The target, an Rrf2 family protein from Alphaproteobacteria: MLKVNKLTDYAVVVLCDLLRGDRLRSAADLSQSSGVPLPTVSKILKQLARTGILQSARGVNGGYGFGRPPAEISMAEVIEALEGPIAVTGCVEDSGESCEFIHQCPMSGHWNAVNVAIRQSLDGVRLIEMLPEARFMDPDDLNRVIAERHAAAMQA

The starting design, a 67-residue minibinder: GETEKEYYLREAKEVAKEVRRGFLKEARRYAKKPGKNSESNFILYFKLADNVARDIIKNAKEKLEKQ

Predicted complex (target, then binder):
Amino acid sequence: MLKVNKLTDYAVVVLCDLLRGDRLRSAADLSQSSGVPLPTVSKILKQLARTGILQSARGVNGGYGFGRPPAEISMAEVIEALEGPIAVTGCVEDSGESCEFIHQCPMSGHWNAVNVAIRQSLDGVRLIEMLPEARFMDPDDLNRVIAERHAAAMQA
Amino acid sequence: GETEKEYYLREAKEVAKEVRRGFLKEARRYAKKPGKNSESNFILYFKLADNVARDIIKNAKEKLEKQ
Repeated sequence: MLKVNKLTDYAVVVLCDLLRGDRLRSAADLSQSSGVPLPTVSKILKQLARTGILQSARGVNGGYGFGRPPAEISMAEVIEALEGPIAVTGCVEDSGESCEFIHQCPMSGHWNAVNVAIRQSLDGVRLIEMLPEARFMDPDDLNRVIAERHAAAMQA
Repeated sequence: GETEKEYYLREAKEVAKEVRRGFLKEARRYAKKPGKNSESNFILYFKLADNVARDIIKNAKEKLEKQ
């Protein structure tokens, strides 16, 4: 079975909350608004800041914000920042029987191609598309609103 | 029979089908969960299901054309 790690599932929630605001946000503030436990939020924010997806600033008006225009951030970048290179675990998770056929598995010659295709597909998915409300917005309006929020956060 | 190139493409299509099914299974799990936060993860897995399957087949065809 193909899975993305649970840390990424939490990160999607936290990042969507950050997309909705127009200022830098603390880990505690994001934990409260997202409902994700504070230690998990802190881990996500720190890992994403190391890659430049997010940036942090100290001080009374400090916190976390996006380090690049949010419309340019792909889900491939987010997942790789949190979990390392995108790789599929084996095609069967709930079957000890199929593990016996690793060398005889029909898919064994295709795993590298599958991982490449997954990365390509994720690279084509923008983070801003994860916002549920984006489905009801004109794409140009979504891009404009997101850019305005990011610019406002950077001016604080 | 089947030529080596035809076999490669058929295997790629079978792999794409299995990958799509796996992502749809994850999407359905999130569709059953209450709350707004699960909706974003449903969107992710639902988009992946068709996009990844399509790209597997596309990449396989492109590789065969270069040979």

The binder met the site with two helices. The first lay against the target's N-terminus and its Met107 and His110. The second ran from the target's Asp9 and Val13, past Met130, to a helical face carrying Val114, Ala117, Ile118 and Ser121. All structures and outcomes here were computed, not measured. Each mutant was built on and compared with the reference, meaning the best design up to that point.

Status of Ser40→Ala, Tyr45→His and Ile56→Trp: predicted affinity fell below that of the starting reference. Ala40 touched target Pro132 but lacked the hydroxyl that had bonded to the Met130 backbone. His45 kept tyrosine's contacts, while bulky Trp56 traded target Ala117 for His110 and Ala113. Binder Val52 also lost Ala117, so both hydrogen bonding and packing may have suffered.

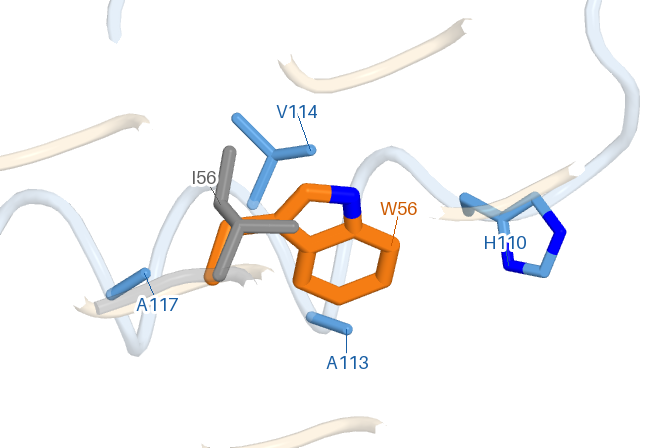
Ile56→Trp near target His110, Ala113, Val114 and Ala117, with the old side chain gray, the new one orange and target residues blue. Only one of the repeated predictions is pictured each time, with dashes for its possible hydrogen bonds; the description keeps to bonds found in a majority of the models.

For Glu11→Lys, Asn41→Ser and Leu44→Tyr, the predicted verdict was a severely impaired binder. No reliable pose emerged. In the reference, Glu11 and Asn41 had hydrogen-bonded to target His110 and the Asp9 backbone, respectively. Leu44 had rested on target Met75 and Met130, a greasy spot that may not suit tyrosine's size and hydroxyl.

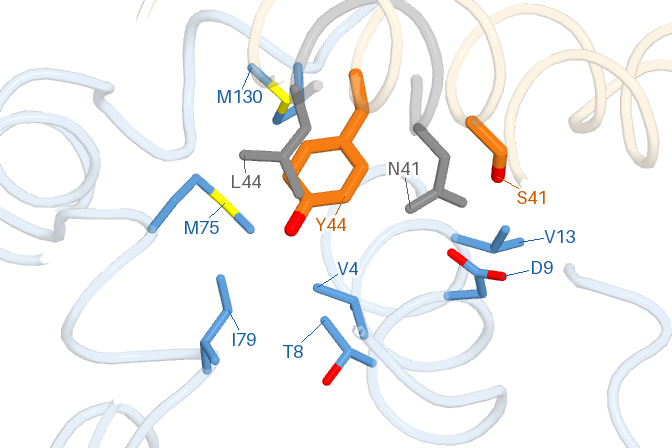
Leu44→Tyr and Asn41→Ser with target Asp9, Met75 and Met130.

One would expect Ser40→Lys to bind more weakly than the reference. This single mutation replaced a small residue bonded to the target's Met130 backbone with a long, charged one. Crowding was a plausible cause, although the mutant's placement was too uncertain to confirm it.

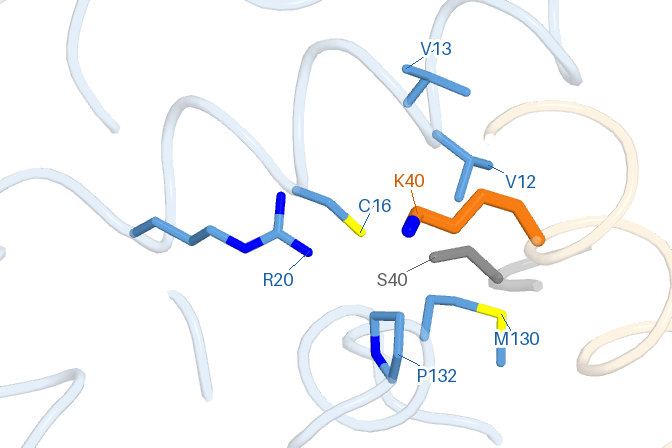
Ser40→Lys with target Val12, Val13, Met130 and Pro132.

With Val15→Ala, Val19→Ile and Leu48→Lys, predicted affinity dropped far below the reference. The complex could not be modelled with confidence. Alanine trimmed a side chain that had covered target Met107 and His110, isoleucine enlarged one beside target Leu2, and lysine put a charge where leucine had met target Leu122. Burying an unpaired charge is usually costly, but its share here was not isolated.

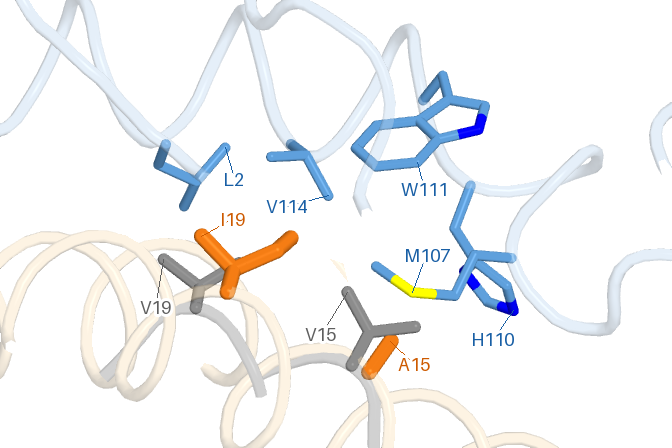
Val15→Ala and Val19→Ile, overlaid on the reference pose, with target Leu2, Met107 and His110.

The computed verdict on Glu11→Asp, Phe23→Leu and Glu39→Arg was an impaired binder. The shorter Asp11 still touched target His110 but lost the hydrogen bond. Leu23 kept target Leu2 without reaching Ile118 as the phenyl ring had. Arg39 turned a salt bridge with target Arg135 into a meeting of like charges. Any of these could have contributed.

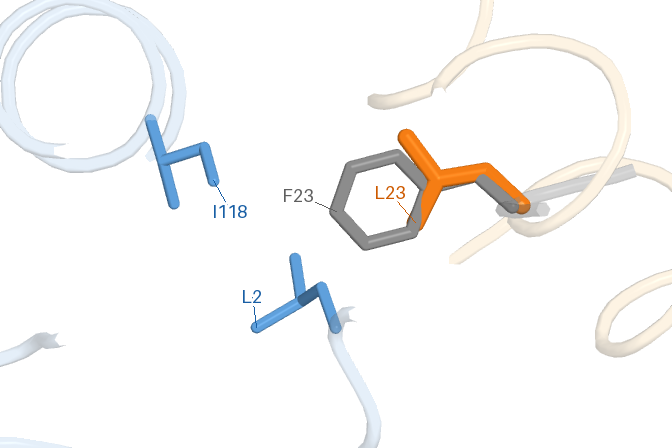
Phe23→Leu with target Leu2 and Ile118.

Asp55→Phe would be expected to bind more tightly than the reference. Aspartate had touched target Ala117 and hydrogen-bonded to Ser121. Phenylalanine gave up that bond but spread across Ala117, Gln120 and Ser121, and binder Asn51 also settled against Ser121. Small residues on a helix can leave a shallow shelf for a ring, and covering this one apparently outweighed the lost bond. This mutant became the reference.

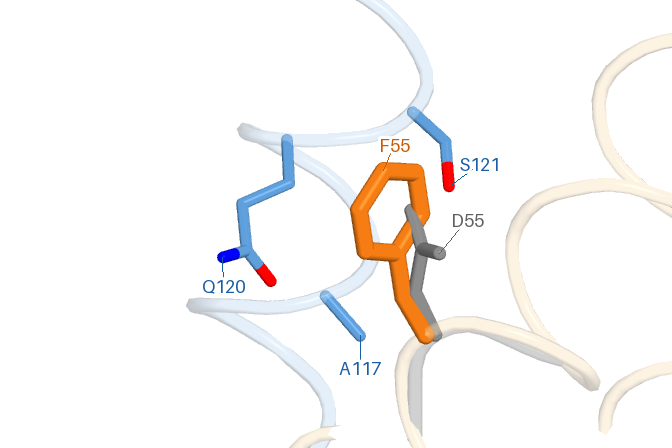
Asp55→Phe with target Ala117, Gln120 and Ser121.

Status of Glu26→Val, Tyr30→Asn and Asn59→Tyr: predicted affinity was greatly diminished versus the reference. Glu26 had touched target Met1, while Tyr30 and Asn59 had hydrogen-bonded to target Asp9 and Gln120, respectively. Such bonds depend on side-chain reach, but without a trustworthy pose the cause remained open.

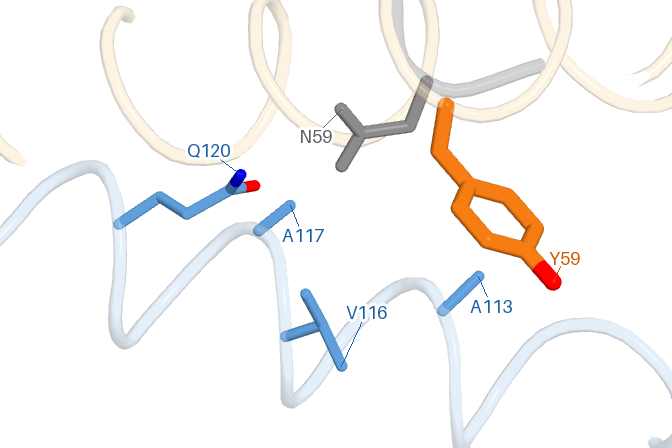
Asn59→Tyr, overlaid on the reference pose, with target Ala113, Val116, Ala117 and Gln120.

For Glu11→Val, Val19→Met and Leu48→Arg, the prediction was a badly impaired binder. It found no dependable position on the target. Valine could not reproduce the side-chain bond to target His110, and methionine lengthened a residue that by then rested on target Val114. Arginine, like lysine earlier, brought charge to the position facing target Leu122, suggesting a preference for a nonpolar partner there.

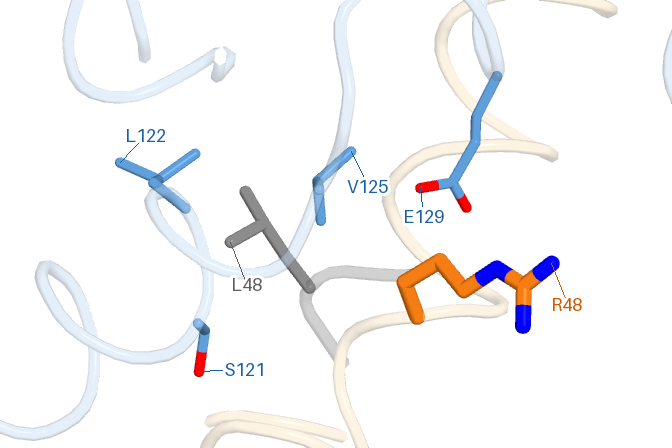
Leu48→Arg, overlaid on the reference pose, with target Ser121, Leu122, Val125 and Glu129.

One would expect Glu11→Lys, Glu26→Asp and Asn37→Asp together to bind far more weakly than the reference. Asp37 gained a salt bridge to target Arg20 but also sat near the like charge of target Asp17. Binder positions 11 and 26 lost their hold on the target, and Val15, Val19 and Phe23 lost packing against target His110, Val114 and Ile118, respectively. The first helix appeared to have loosened along much of its length.

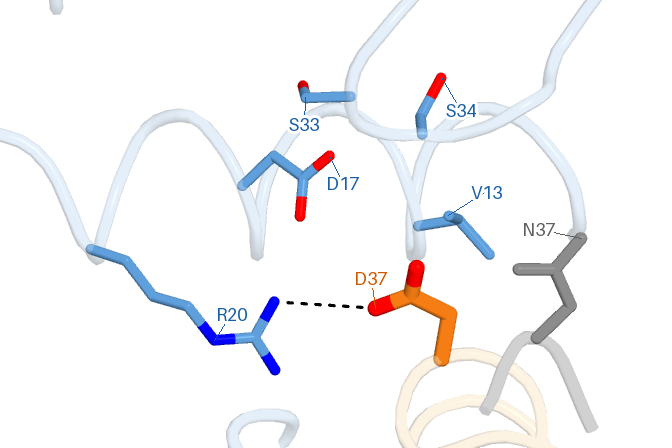
Asn37→Asp with target Val13, Asp17 and Arg20.

With Glu18→Leu, Asn41→Lys and Asn51→Gly, predicted affinity improved over the reference. Asn41 had bonded to the backbone of target Asp9, whereas Lys41 formed a salt bridge with its carboxylate. Leu18 made no lasting contact and Gly51 only grazed target Ser121, so the charge pair was the likeliest contributor, though it was never tested alone. Nearby, binder Phe23 gained target Met1, Lys36 took over target Val13, and Asn37 moved to target Tyr10, while binder Tyr30 and Ser40 lost their hydrogen bonds. All three mutations were carried forward.

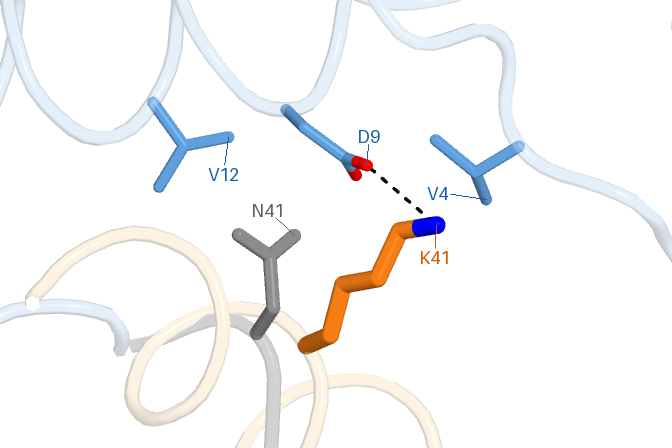
Asn41→Lys with target Val4, Asp9 and Val12.

The modelled verdict on Val19→Phe, Phe23→Met and Phe55→Met was a much poorer binder. Phe19 extended from target Val114 to Val88, Trp111 and Ile118, and Met55 kept the partners of the ring it replaced. Met23, however, lost target Leu2 and Ile118 and scarcely reached Met1. Losing that aromatic bridge may have been costly, or the bulk at position 19 may have disturbed the fit.

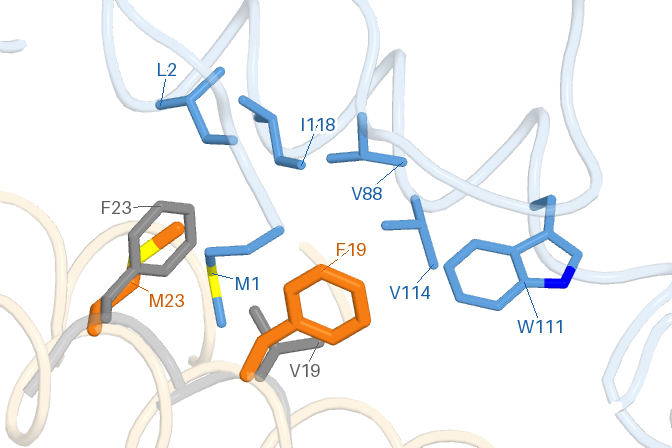
Val19→Phe and Phe23→Met with target Met1, Leu2, Trp111, Val114 and Ile118.

Lys36→Val would be expected to bind about as tightly as the reference. Valine lost lysine's contact with target Val13 and its bond to the Ser33 backbone. Binder Asn37 shifted from target Tyr10 back to Val13, perhaps compensating. The mutation was not kept.

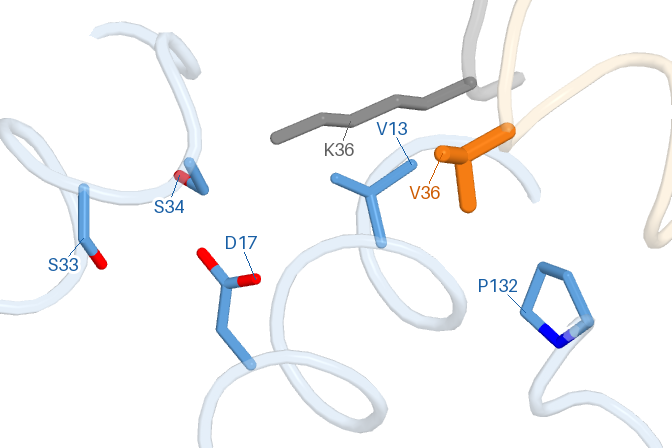
Lys36→Val with target Val13, Asp17 and Ser33.

Status of Val52→Phe: predicted affinity fell sharply from the reference. Valine had nestled against target Ala117 and Ile118, and the mutant yielded no convincing pose. A ring had helped one helical turn away at position 55, but here there was probably too little room between the helices.

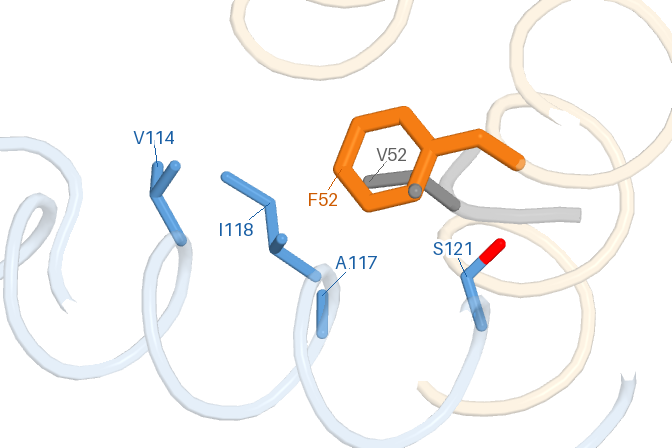
Val52→Phe with target Val114, Ala117, Ile118 and Ser121.

For Val19→Pro, Lys36→Arg and Val52→Thr, the computed verdict was a severely impaired binder. Its pose was unresolved, leaving only general chemistry as a guide. Proline tends to break helices, and it replaced the binder residue resting on target Val114. Threonine kept valine's shape but offered a hydroxyl to nonpolar target Ala117 and Ile118. Arginine preserved the charge at position 36 and seemed the mildest change.

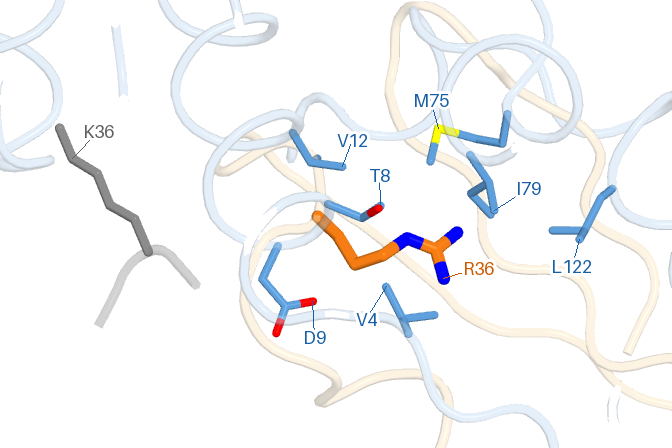
Lys36→Arg, overlaid on the reference pose, with target Val4, Asp9, Val12 and Met75.

One would expect the Ser40→Gln, Gly51→Leu and Val52→Gln mutant to bind much more weakly than the reference. Gln40 added contact with target Met130 and Leu51 leaned on target Ser121. Gln52 made a backbone hydrogen bond to that serine but lost valine's packing on target Ala117 and Ile118, again pointing to a need for a compact hydrophobe. Binder Lys36 and Asn37 also lost contacts, so the damage may have been shared.

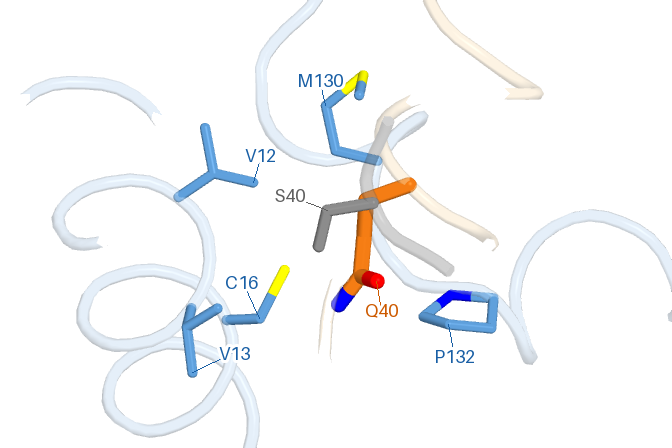
Ser40→Gln with target Val12, Met130 and Pro132.

With Val15→Thr, Asn37→Thr and Gly51→Ser, predicted affinity rose above the reference. Ser51 hydrogen-bonded to target Ser121 through both backbone and side chain, where glycine had hardly touched. Thr37 kept target Tyr10 and added Asp9. Thr15 only brushed the target around Met107 and His110, and binder Glu11 lost its contacts with His110. Gains on the second helix seemingly outweighed losses on the first, though no single mutation could be credited. This became the reference.

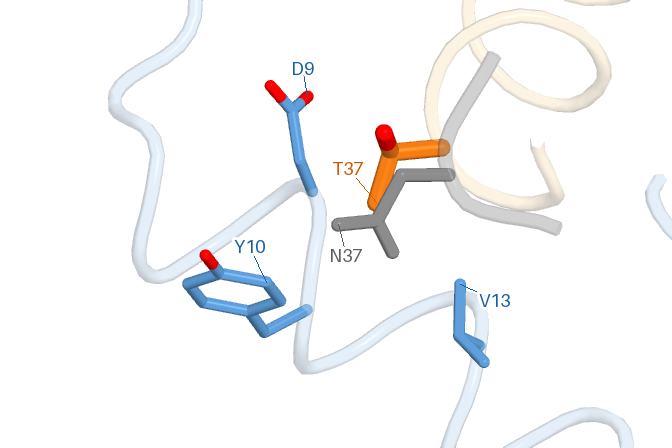
Asn37→Thr with target Asp9, Tyr10 and Val13.

The predicted verdict on Lys36→Met, Leu44→Phe and Tyr45→Phe was a greatly impaired binder. Met36 and Phe45 lacked the polar groups that had bonded to the target backbone at Ser33 and Leu2. Phe44 added target Met75 and Leu122, but binder Lys47 lost packing on target Val125 and Glu129. Since position 36 had tolerated valine, the added bulk at 44 and the missing hydroxyl at 45 were the stronger suspects.

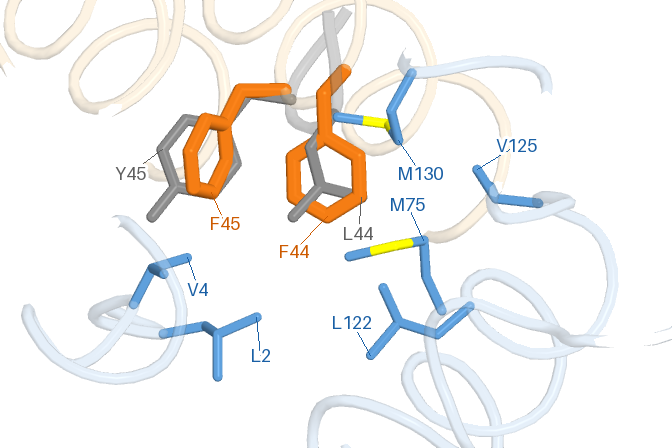
Leu44→Phe and Tyr45→Phe with target Leu2, Val4, Met75, Leu122 and Met130.

The best design overall carried Val15→Thr, Glu18→Leu, Asn37→Thr, Asn41→Lys, Asn51→Ser (by way of glycine) and Asp55→Phe. It had a confidently modelled interface and was predicted to bind far better than the start.

Its sequence: GETEKEYYLREAKETAKLVRRGFLKEARRYAKKPGKTSESKFILYFKLADSVARFIIKNAKEKLEKQ

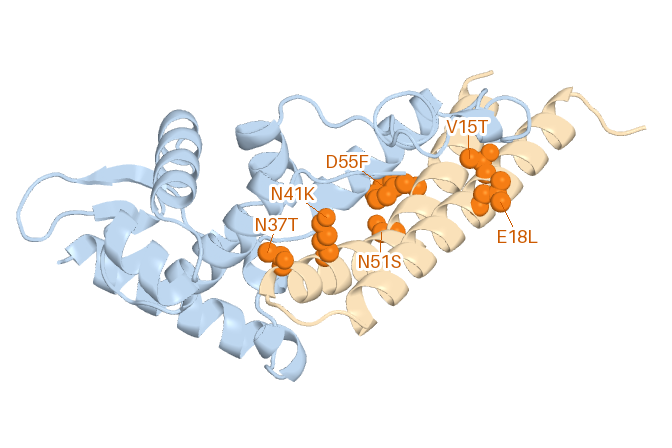
The final complex, with the target pale blue, the binder pale orange and side chains that differ from the start shown as orange spheres.

Against this target, the predictions favored an interface carried mainly by the binder's second helix. The clearest evidence, from single mutations, was for an aromatic ring at 55 over target Ala117, Gln120 and Ser121, a compact valine at 52 against target Ala117 and Ile118, and a small residue at 40. Combined mutations supported lysine at 41 opposite target Asp9, threonine at 37 beside target Tyr10, and serine at 51 bonded to target Ser121. The favored designs also kept leucines at 44 and 48, Tyr45, and Lys47 paired with target Glu129. On the first helix they kept Val19 and Phe23, which ended up against target Val114 and across Met1, Leu2 and Ile118, respectively.

The predictions disfavored a ring at binder position 52 and lysine at 40. Less certainly, because other mutations came along, they disfavored polar residues at 52, positive charge at 48, aromatics at 44, proline at 19 and removal of the ring at 23. Larger side chains often gained local contacts while other residues lost theirs, so what the predictions favored was added coverage that left the existing hydrophobic fit intact.